How does a small protein grip a surface where greasy side chains lie among charged ones? It has to cover the hydrocarbon without stranding a charge away from water or a partner. That is the problem posed by this site on a LytR/AlgR family response regulator transcription factor from Arcicella. Every structure and every effect on binding described here comes from computation, not from experiment.

Target sequence: MITCLIVDDEPFSVEALKNYALRIPFLEVVLATTSAVEAAILIQKQNIDLVFSDIHMPELSGLELVKLIQGKSKVIFATAYSDYALEGYQHDVIDYLMKPISFEKFLKAAQKAEKLIELEKSQVIKAPEKSINTNNEDFIFVKTEHKGKYIKIKFEDILMIEGSGNYVTIYTIQQEKIVVLLTFKYLEDHLPKTQFIRTHKSYIVALQAISGLDGNTVILGDLSVPIGVTYRENILNHFSGKMI

Starting minibinder, 72 residues: MTPAELRQLLKKAAKDDSPEADVILQILIILQAKEAKKYPDGKERMEEFIRELEREGLLIDAHNIDWREYFQ

Computed backbone of the complex, before any changes:
Amino acid sequence: MITCLIVDDEPFSVEALKNYALRIPFLEVVLATTSAVEAAILIQKQNIDLVFSDIHMPELSGLELVKLIQGKSKVIFATAYSDYALEGYQHDVIDYLMKPISFEKFLKAAQKAEKLIELEKSQVIKAPEKSINTNNEDFIFVKTEHKGKYIKIKFEDILMIEGSGNYVTIYTIQQEKIVVLLTFKYLEDHLPKTQFIRTHKSYIVALQAISGLDGNTVILGDLSVPIGVTYRENILNHFSGKMI
Amino acid sequence: MTPAELRQLLKKAAKDDSPEADVILQILIILQAKEAKKYPDGKERMEEFIRELEREGLLIDAHNIDWREYFQ
């Protein structure tokens, strides 16, 4: 199942694409809206794999929407024109559909998106070093800001993860900073919940690195990170069996 | 949605530590920059708007939208 969102300022365009998407078994339409603002906000609230978007929309354009998404979702544009201004975003944009869009062209673009999304999920999970079980088998390969490079990160080496708009920064126990071009949500979904807990909209910490809890703060040796209001109960519940 | 409505939504999202707070801030900055660009003193209007956000404690962590790019 691929979760998708449809946004176009023209209501007939939204309805047409929604009707196409409903005929495709691997698509789940989470939202079909005329509001790019509503779309951008929803993408931050939940996991959306694929966005079908017009380019020329009032207030918030499709190009601005892609910037706000920052790789959290893949994008297919539905547009009346070929637009050379789009060349700078081709990595995040899977395809361009010229209006009027036939069902067959919509289906082909959706299938291309499904294959790419499943491939990227496999690359994060499929680590060449998975078969090495002698010391620590828990790790991931992540795509860094250094284009085309993947690095191996062992879970035991992670101290905390900080979200910072366009990227996440992984802090290691050896005080290294690794910048990863991934959404915070995508990384959270691929980290084992037995070893990591999210404390804040901007922080995930390794459970082994926690040295204390102090009010609304998690203590990580000499460092501290905040506990967001919505994350507090989950943190306390996670440690409830170990609190005397 | 108006910039005023977005500012109220930002206040709520920031207070709740909601994951959408940063994107709401970025949207508000984009919309304000587009409106300010309509005026000859648009950069000054935008600078004052940013200072207002800072005074309200709403100018949260780094974001990828540079409002100055709208005035080039």

All mutations are in the binder. Each trial is built on, and compared with, the best design so far, called the current lead.

## Trial 1

Problem: What do Met1→Arg, Asp17→Tyr and Asp22→Leu do to the starting design?

Solution: Predicted affinity is essentially unchanged, and the current lead stays. Residue 1 only brushes target Glu59 either way, loop residue 17 gives up a faint touch on target Thr230 and Tyr231, and residue 22 has no steady partner. The pose shifts, but these positions seem peripheral here.

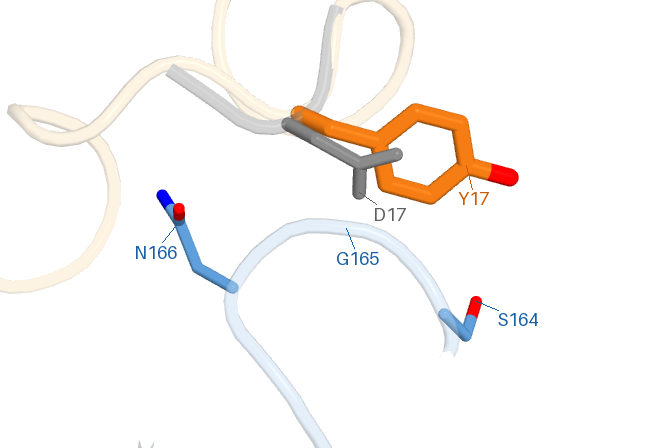
Asp17→Tyr near target Ser164, Gly165 and Asn166, with the old side chain gray, the new one orange and target residues blue. Here and below, any dashes link polar atoms that lie close in one sampled model; some don't hold up in repeat predictions, and the text doesn't count them.

## Trial 2

Problem: How does the binder fare with Asp16→Asn, Ile30→Asn and Leu31→Met?

Solution: It is predicted to bind far worse. Ile30, in the binder's second helix, rests on target Leu60, Glu64 and Leu68; polar Asn holds none of them. Residue 31 loosens from target Glu59, and residue 16 stays unengaged. The pose shifts, bringing binder Met1 and Leu6 onto target Val37 but detaching binder Asn64, Ile65 and Tyr70. Uncovering the two target leucines is a plausible cause.

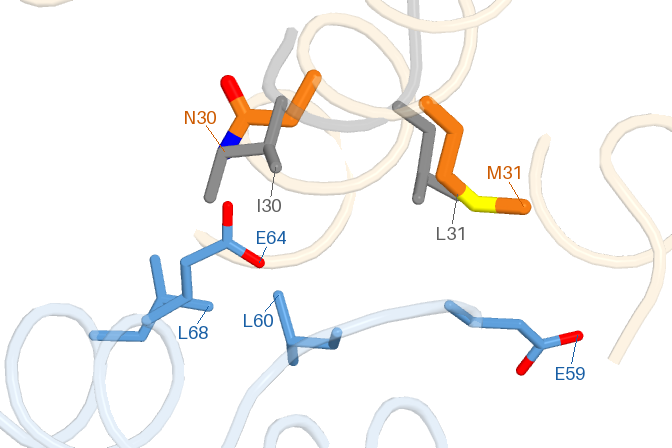
Ile30→Asn and Leu31→Met with target Glu59, Leu60, Glu64 and Leu68.

## Trial 3

Problem: What follows from Glu56→Ser, Asn64→His and Tyr70→Gln?

Solution: Predicted affinity holds about level. Binder Asn64 hydrogen-bonds to the backbone of target Lys67, and binder Tyr70 to target Glu64; both bonds vanish as the pose shifts. Residue 56 is unengaged throughout. Such bonds may be worth little, since water can replace them.

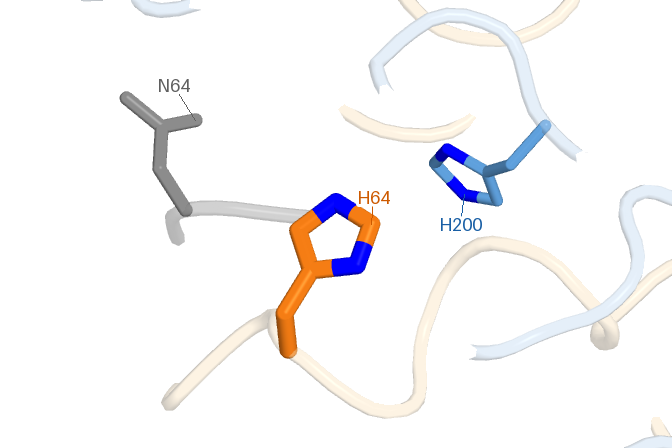
Asn64→His with target His200.

## Trial 4

Problem: What is the effect of Ser18→Lys, Lys34→Glu and Ala62→Ile?

Solution: The set is expected to reduce affinity sharply, and no reliable complex emerges. In the current lead, binder Lys34 forms a salt bridge with target Glu64 and a hydrogen bond to the backbone of target Glu59. Glutamate would face acid with acid, a likelier culprit than loop positions 18 and 62, which have little or no contact.

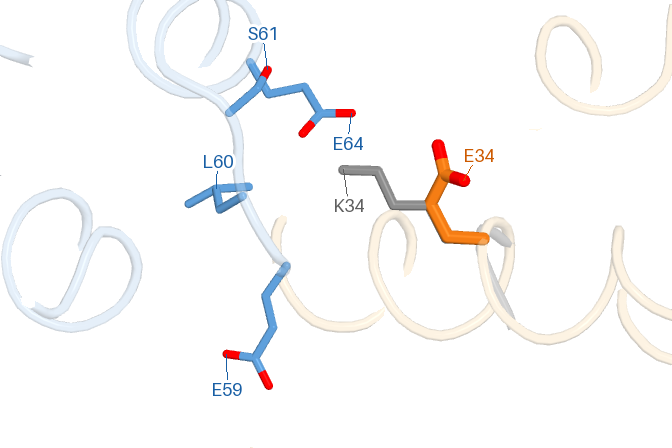
Lys34→Glu, overlaid on the earlier pose, with target Glu59, Leu60, Ser61 and Glu64.

## Trial 5

Problem: What happens with two loop mutations, Ile60→Thr and Asn64→Ile?

Solution: Predicted affinity increases, and this design becomes the current lead. Binder residue 64 gives up its hydrogen bond to the backbone of target Lys67 and lies against target Leu68 as well as Gln70. Binder residue 60 loses only a glancing contact with target Lys201. Extra hydrophobic burial may explain the gain, though the mutations are not tested apart.

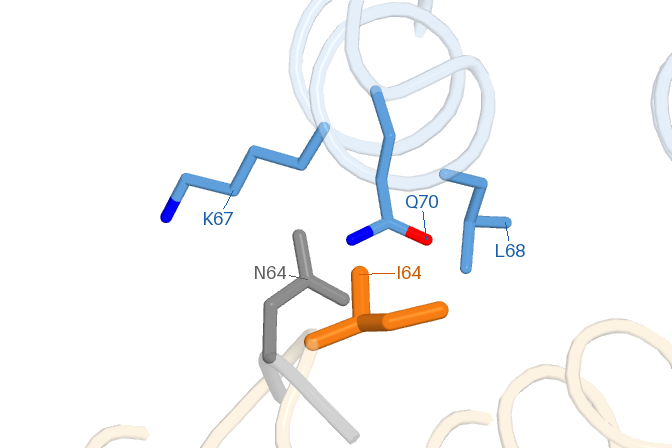
Asn64→Ile with target Lys67, Leu68 and Gln70.

## Trial 6

Problem: Where do Pro19→Arg and Ile30→Met take the design?

Solution: Predicted affinity decreases steeply. Binder Met30 still covers target Leu60 and Leu68 and adds Glu64, while Arg19 merely grazes several target residues. Binder Glu20 leaves target Gln44 and binder Ile64 leaves target Leu68, which binder Ile27 now reaches. The contacts do not readily explain so large a drop.

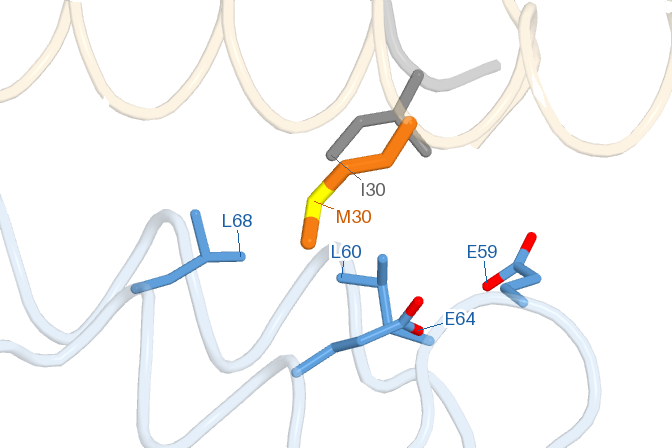
Ile30→Met with target Glu59, Leu60, Glu64 and Leu68.

## Trial 7

Problem: What comes of Asp22→Tyr, Asp61→Asn and Tyr70→Trp?

Solution: This variant is predicted to bind much worse. Binder Trp70 loses the tyrosine's hydrogen bond to target Glu64, residues 22 and 61 have at most faint contacts before and after, and the shifted pose takes binder Ile64 off target Leu68. Trial 3 sheds the same bond harmlessly, so added bulk or the removal of two negative charges may matter more.

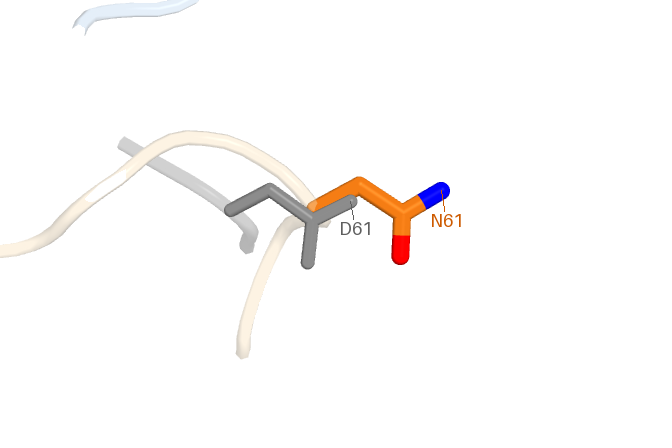
Asp61→Asn, with no target residue near enough to draw.

## Trial 8

Problem: How does affinity respond to Pro19→Gly and Glu69→Met?

Solution: The pair is expected to reduce affinity. Residue 19 loses light contacts with target Gln44 and Lys201, while residue 69 still skims target Lys67. Binder Glu20 slips off target Ile41 and Gln44, and binder Val23 trades target Ala40 for Leu68. Flexible glycine may loosen the start of the second helix.

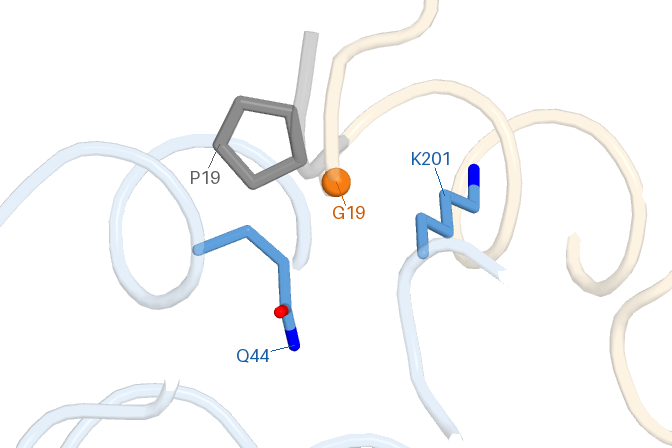
Pro19→Gly with target Gln44 and Lys201.

## Trial 9

Problem: What do Glu20→Leu, Asp22→Gln and Ile30→Val do to the second helix?

Solution: Predicted affinity decreases. Binder Glu20 spans target Ile41, Gln44 and Lys45, whereas Leu reaches only Lys45. The shorter Val30 keeps target Leu60 but misses Leu68. Residue 22 no longer brushes target Lys201, and binder Ile24 leaves target Ile41. The helix apparently covers too little of the site.

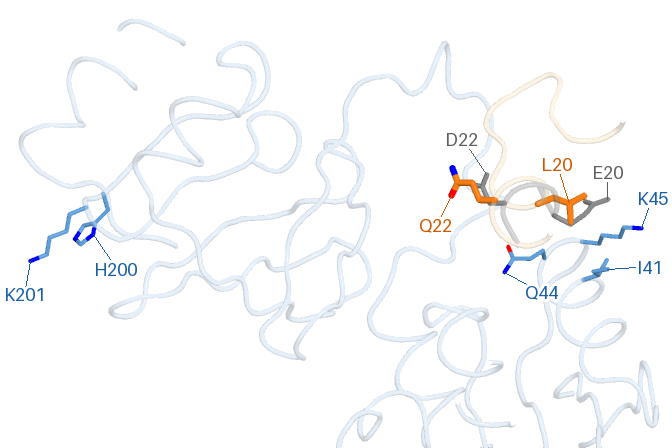
Glu20→Leu and Asp22→Gln with target Ile41, Gln44, Lys45, His200 and Lys201.

## Trial 10

Problem: What results from Met1→Pro, Leu31→Phe and Ile64→Val?

Solution: The design is predicted to bind about as well, so the current lead stands. Binder Pro1 and Phe31 both reach target Val37, and binder Val64 exchanges target Leu68 for Lys67. Binder Val23, Ile27 and Ile30 also pick up contacts. A broader interface need not be a stronger one.

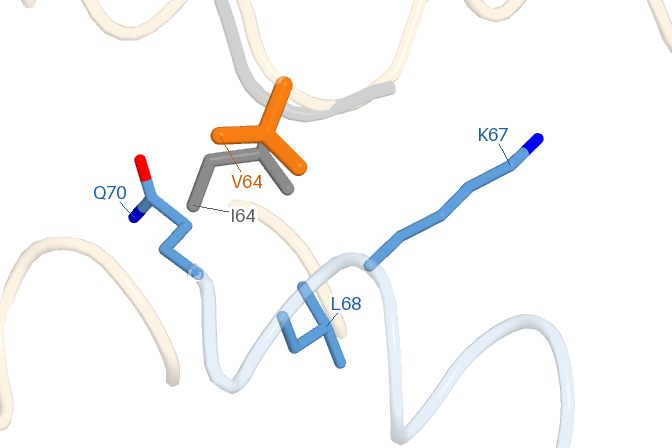
Ile64→Val with target Lys67, Leu68 and Gln70.

## Trial 11

Problem: What if Ile64→Val comes with Ser18→Gln and Glu20→Lys?

Solution: The combination is predicted to bind worse. Binder Lys20 only grazes target Ile41 and Gln44 and loses Lys45. Binder Val64 keeps just target Gln70, and residue 18 drifts from target Lys201. Since valine is tolerated in trial 10, suspicion falls on placing a positive charge near target Lys45.

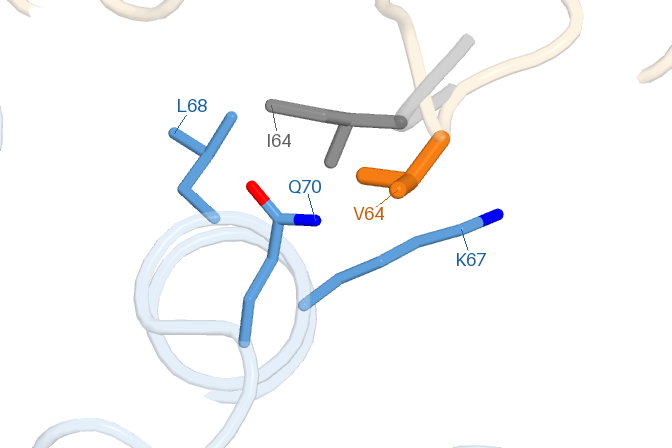
Ile64→Val with target Lys67, Leu68 and Gln70.

## Trial 12

Problem: How do Val23→Asp, Asp61→Leu and Ile64→His play out?

Solution: Predicted affinity falls drastically, with no dependable pose to inspect. In the current lead, binder Val23 nestles against target Ala40 and Gln44, where a carboxylate would probably be costly to bury. Histidine also replaces the isoleucine covering target Leu68, and binder Asp61 skims target Pro226, so the cause is uncertain.

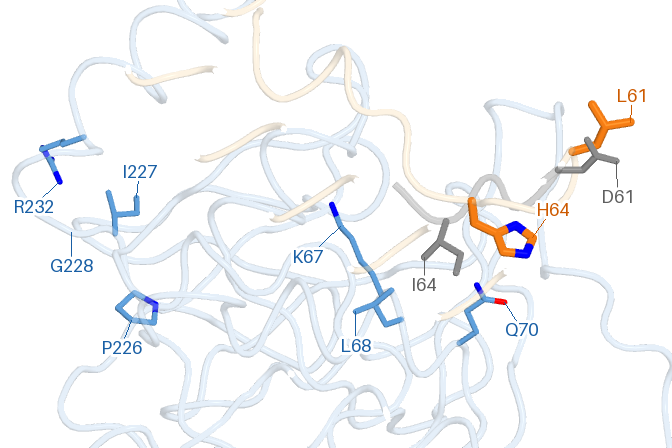
Ile64→His and Asp61→Leu with target Lys67, Leu68, Gln70 and Pro226.

## Trial 13

Problem: What do Pro19→Ser and Ile65→Trp bring?

Solution: Predicted affinity barely moves. Binder Ser19 hydrogen-bonds to the backbone of target Gln44, and binder Trp65 adds target Glu64 to Lys67 and Leu68. However, binder Glu20, Val23 and Ile64 lose target Gln44, Ala40 and Leu68, respectively. Gains and losses seem to cancel, and the current lead stays.

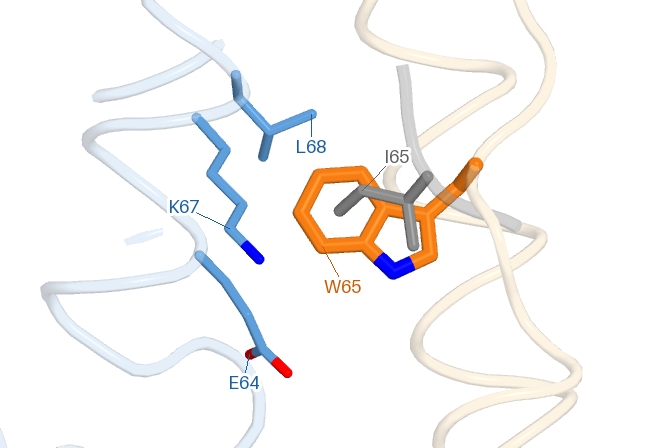
Ile65→Trp with target Glu64, Lys67 and Leu68.

## Trial 14

Problem: What about Ser18→Ala, Tyr39→Ser and Phe49→Leu?

Solution: No appreciable change in affinity is expected, and none is carried forward. Binder residues 39 and 49 have no steady target contact in either form, and residue 18 loses only a passing touch on target Lys201.

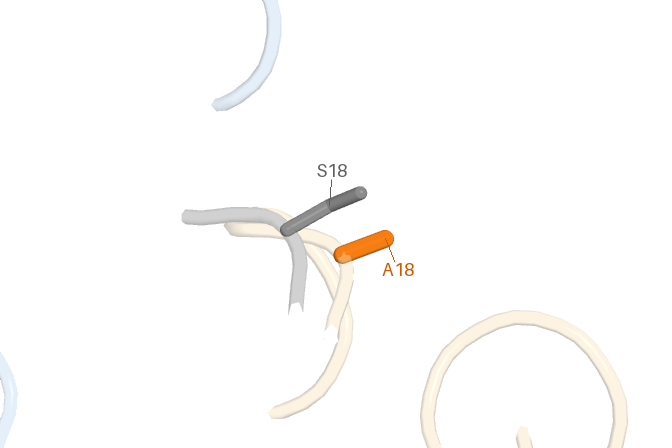
Ser18→Ala, with no target residue within drawing range.

## Trial 15

Problem: What is the consequence of Val23→Ala and Ile65→Leu?

Solution: These mutations are expected to reduce affinity. Binder Ala23 keeps target Gln44 but falls short of Ala40, while binder Leu65 keeps target Lys67 but loses Leu68. Each gives up a nonpolar partner, suggesting that size and shape matter even among hydrophobic side chains.

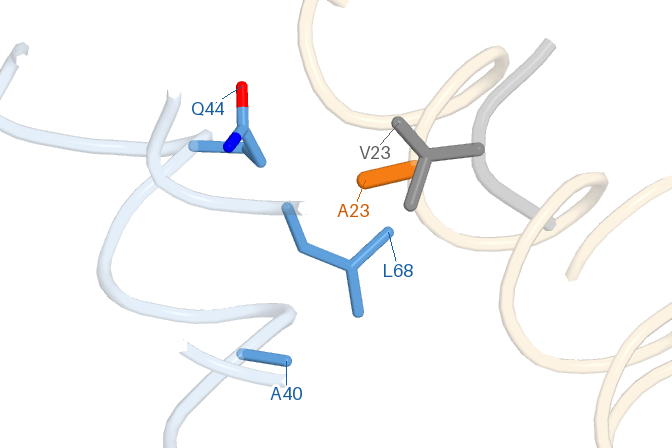
Val23→Ala with target Ala40, Gln44 and Leu68.

## Trial 16

Problem: What happens with Ala14→Val, Ser18→Ala and Leu59→Asp?

Solution: Together they are expected to enhance affinity, and this becomes the current lead. Binder Asp59 lies against target Lys201, where the leucine had no steady partner. Binder Asp22 gains a salt bridge to that lysine, binder His63 meets target His200, and binder Ile65 adds target Glu64. Val14 and Ala18 make no steady contact. Negative charge around the lysine is a plausible explanation, although Leu59→Asp is never tested alone.

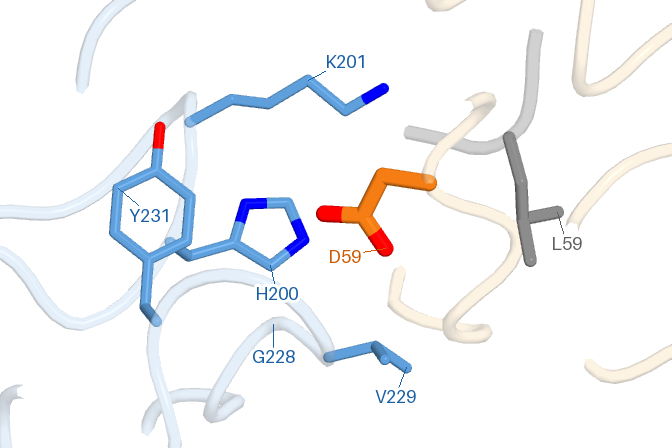
Leu59→Asp with target His200, Lys201, Gly228, Val229 and Tyr231.

## Trial 17

Problem: How does the design respond to Glu20→Lys, Ile27→Ala and Ile30→Val?

Solution: It is predicted to bind far worse. Binder Lys20 keeps target Ile41 but brings a like charge close to target Lys45. Binder Ala27 scarcely reaches target Val37 and Leu60, which isoleucine covers, and Val30 again misses target Leu68. Binder His63 also leaves target His200. Repulsion and thinner packing probably compound each other.

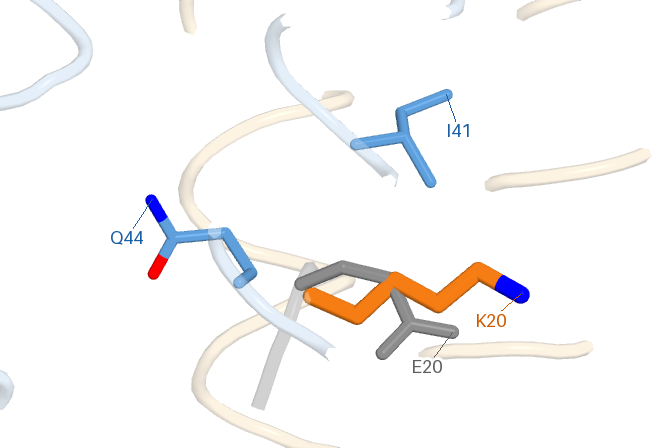
Glu20→Lys with target Ile41 and Gln44.

## What the target wants

The best design is that of trial 16, carrying Ala14→Val, Ser18→Ala, Leu59→Asp, Ile60→Thr and Asn64→Ile. Its modelled interface is confident, and it is predicted to bind far better than the start.

Final sequence: MTPAELRQLLKKAVKDDAPEADVILQILIILQAKEAKKYPDGKERMEEFIRELEREGLDTDAHIIDWREYFQ

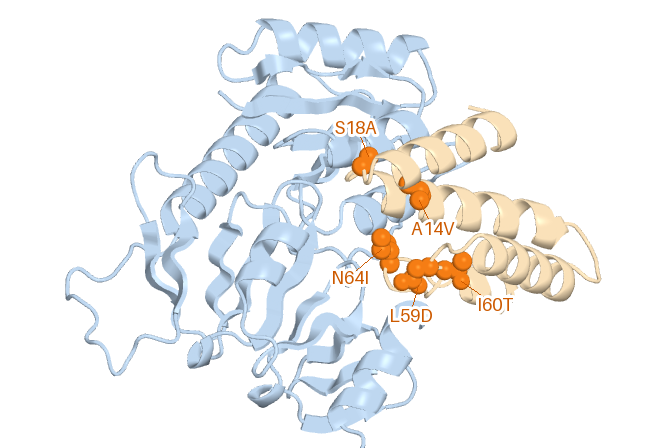
The final complex, with the target pale blue, the binder pale orange and side chains that differ from the start as orange spheres.

The predictions favor a stripe of branched hydrophobic side chains on the binder's second helix, with Val23, Ile24, Ile27 and Ile30 covering target Ala40, Ile41, Val37, Leu60 and Leu68. Binder Ile64 and Ile65 extend that cover around target Lys67 and Leu68, with valine at 64 and tryptophan at 65 tolerated in the combinations tried.

Around this stripe, they favor complementary charges: binder Lys34 by target Glu64, Glu20 by target Lys45, and Asp22 and Asp59 by target Lys201. The hydrogen bond from binder Tyr70 looks more dispensable.

Because mutations come in groups, the warnings are inferences. The predictions argue against shrinking binder residues 23, 27 or 30, making 23 or 30 polar, reversing the charge at 20 or 34, and trading one hydrophobic shape for another without checking what it still covers.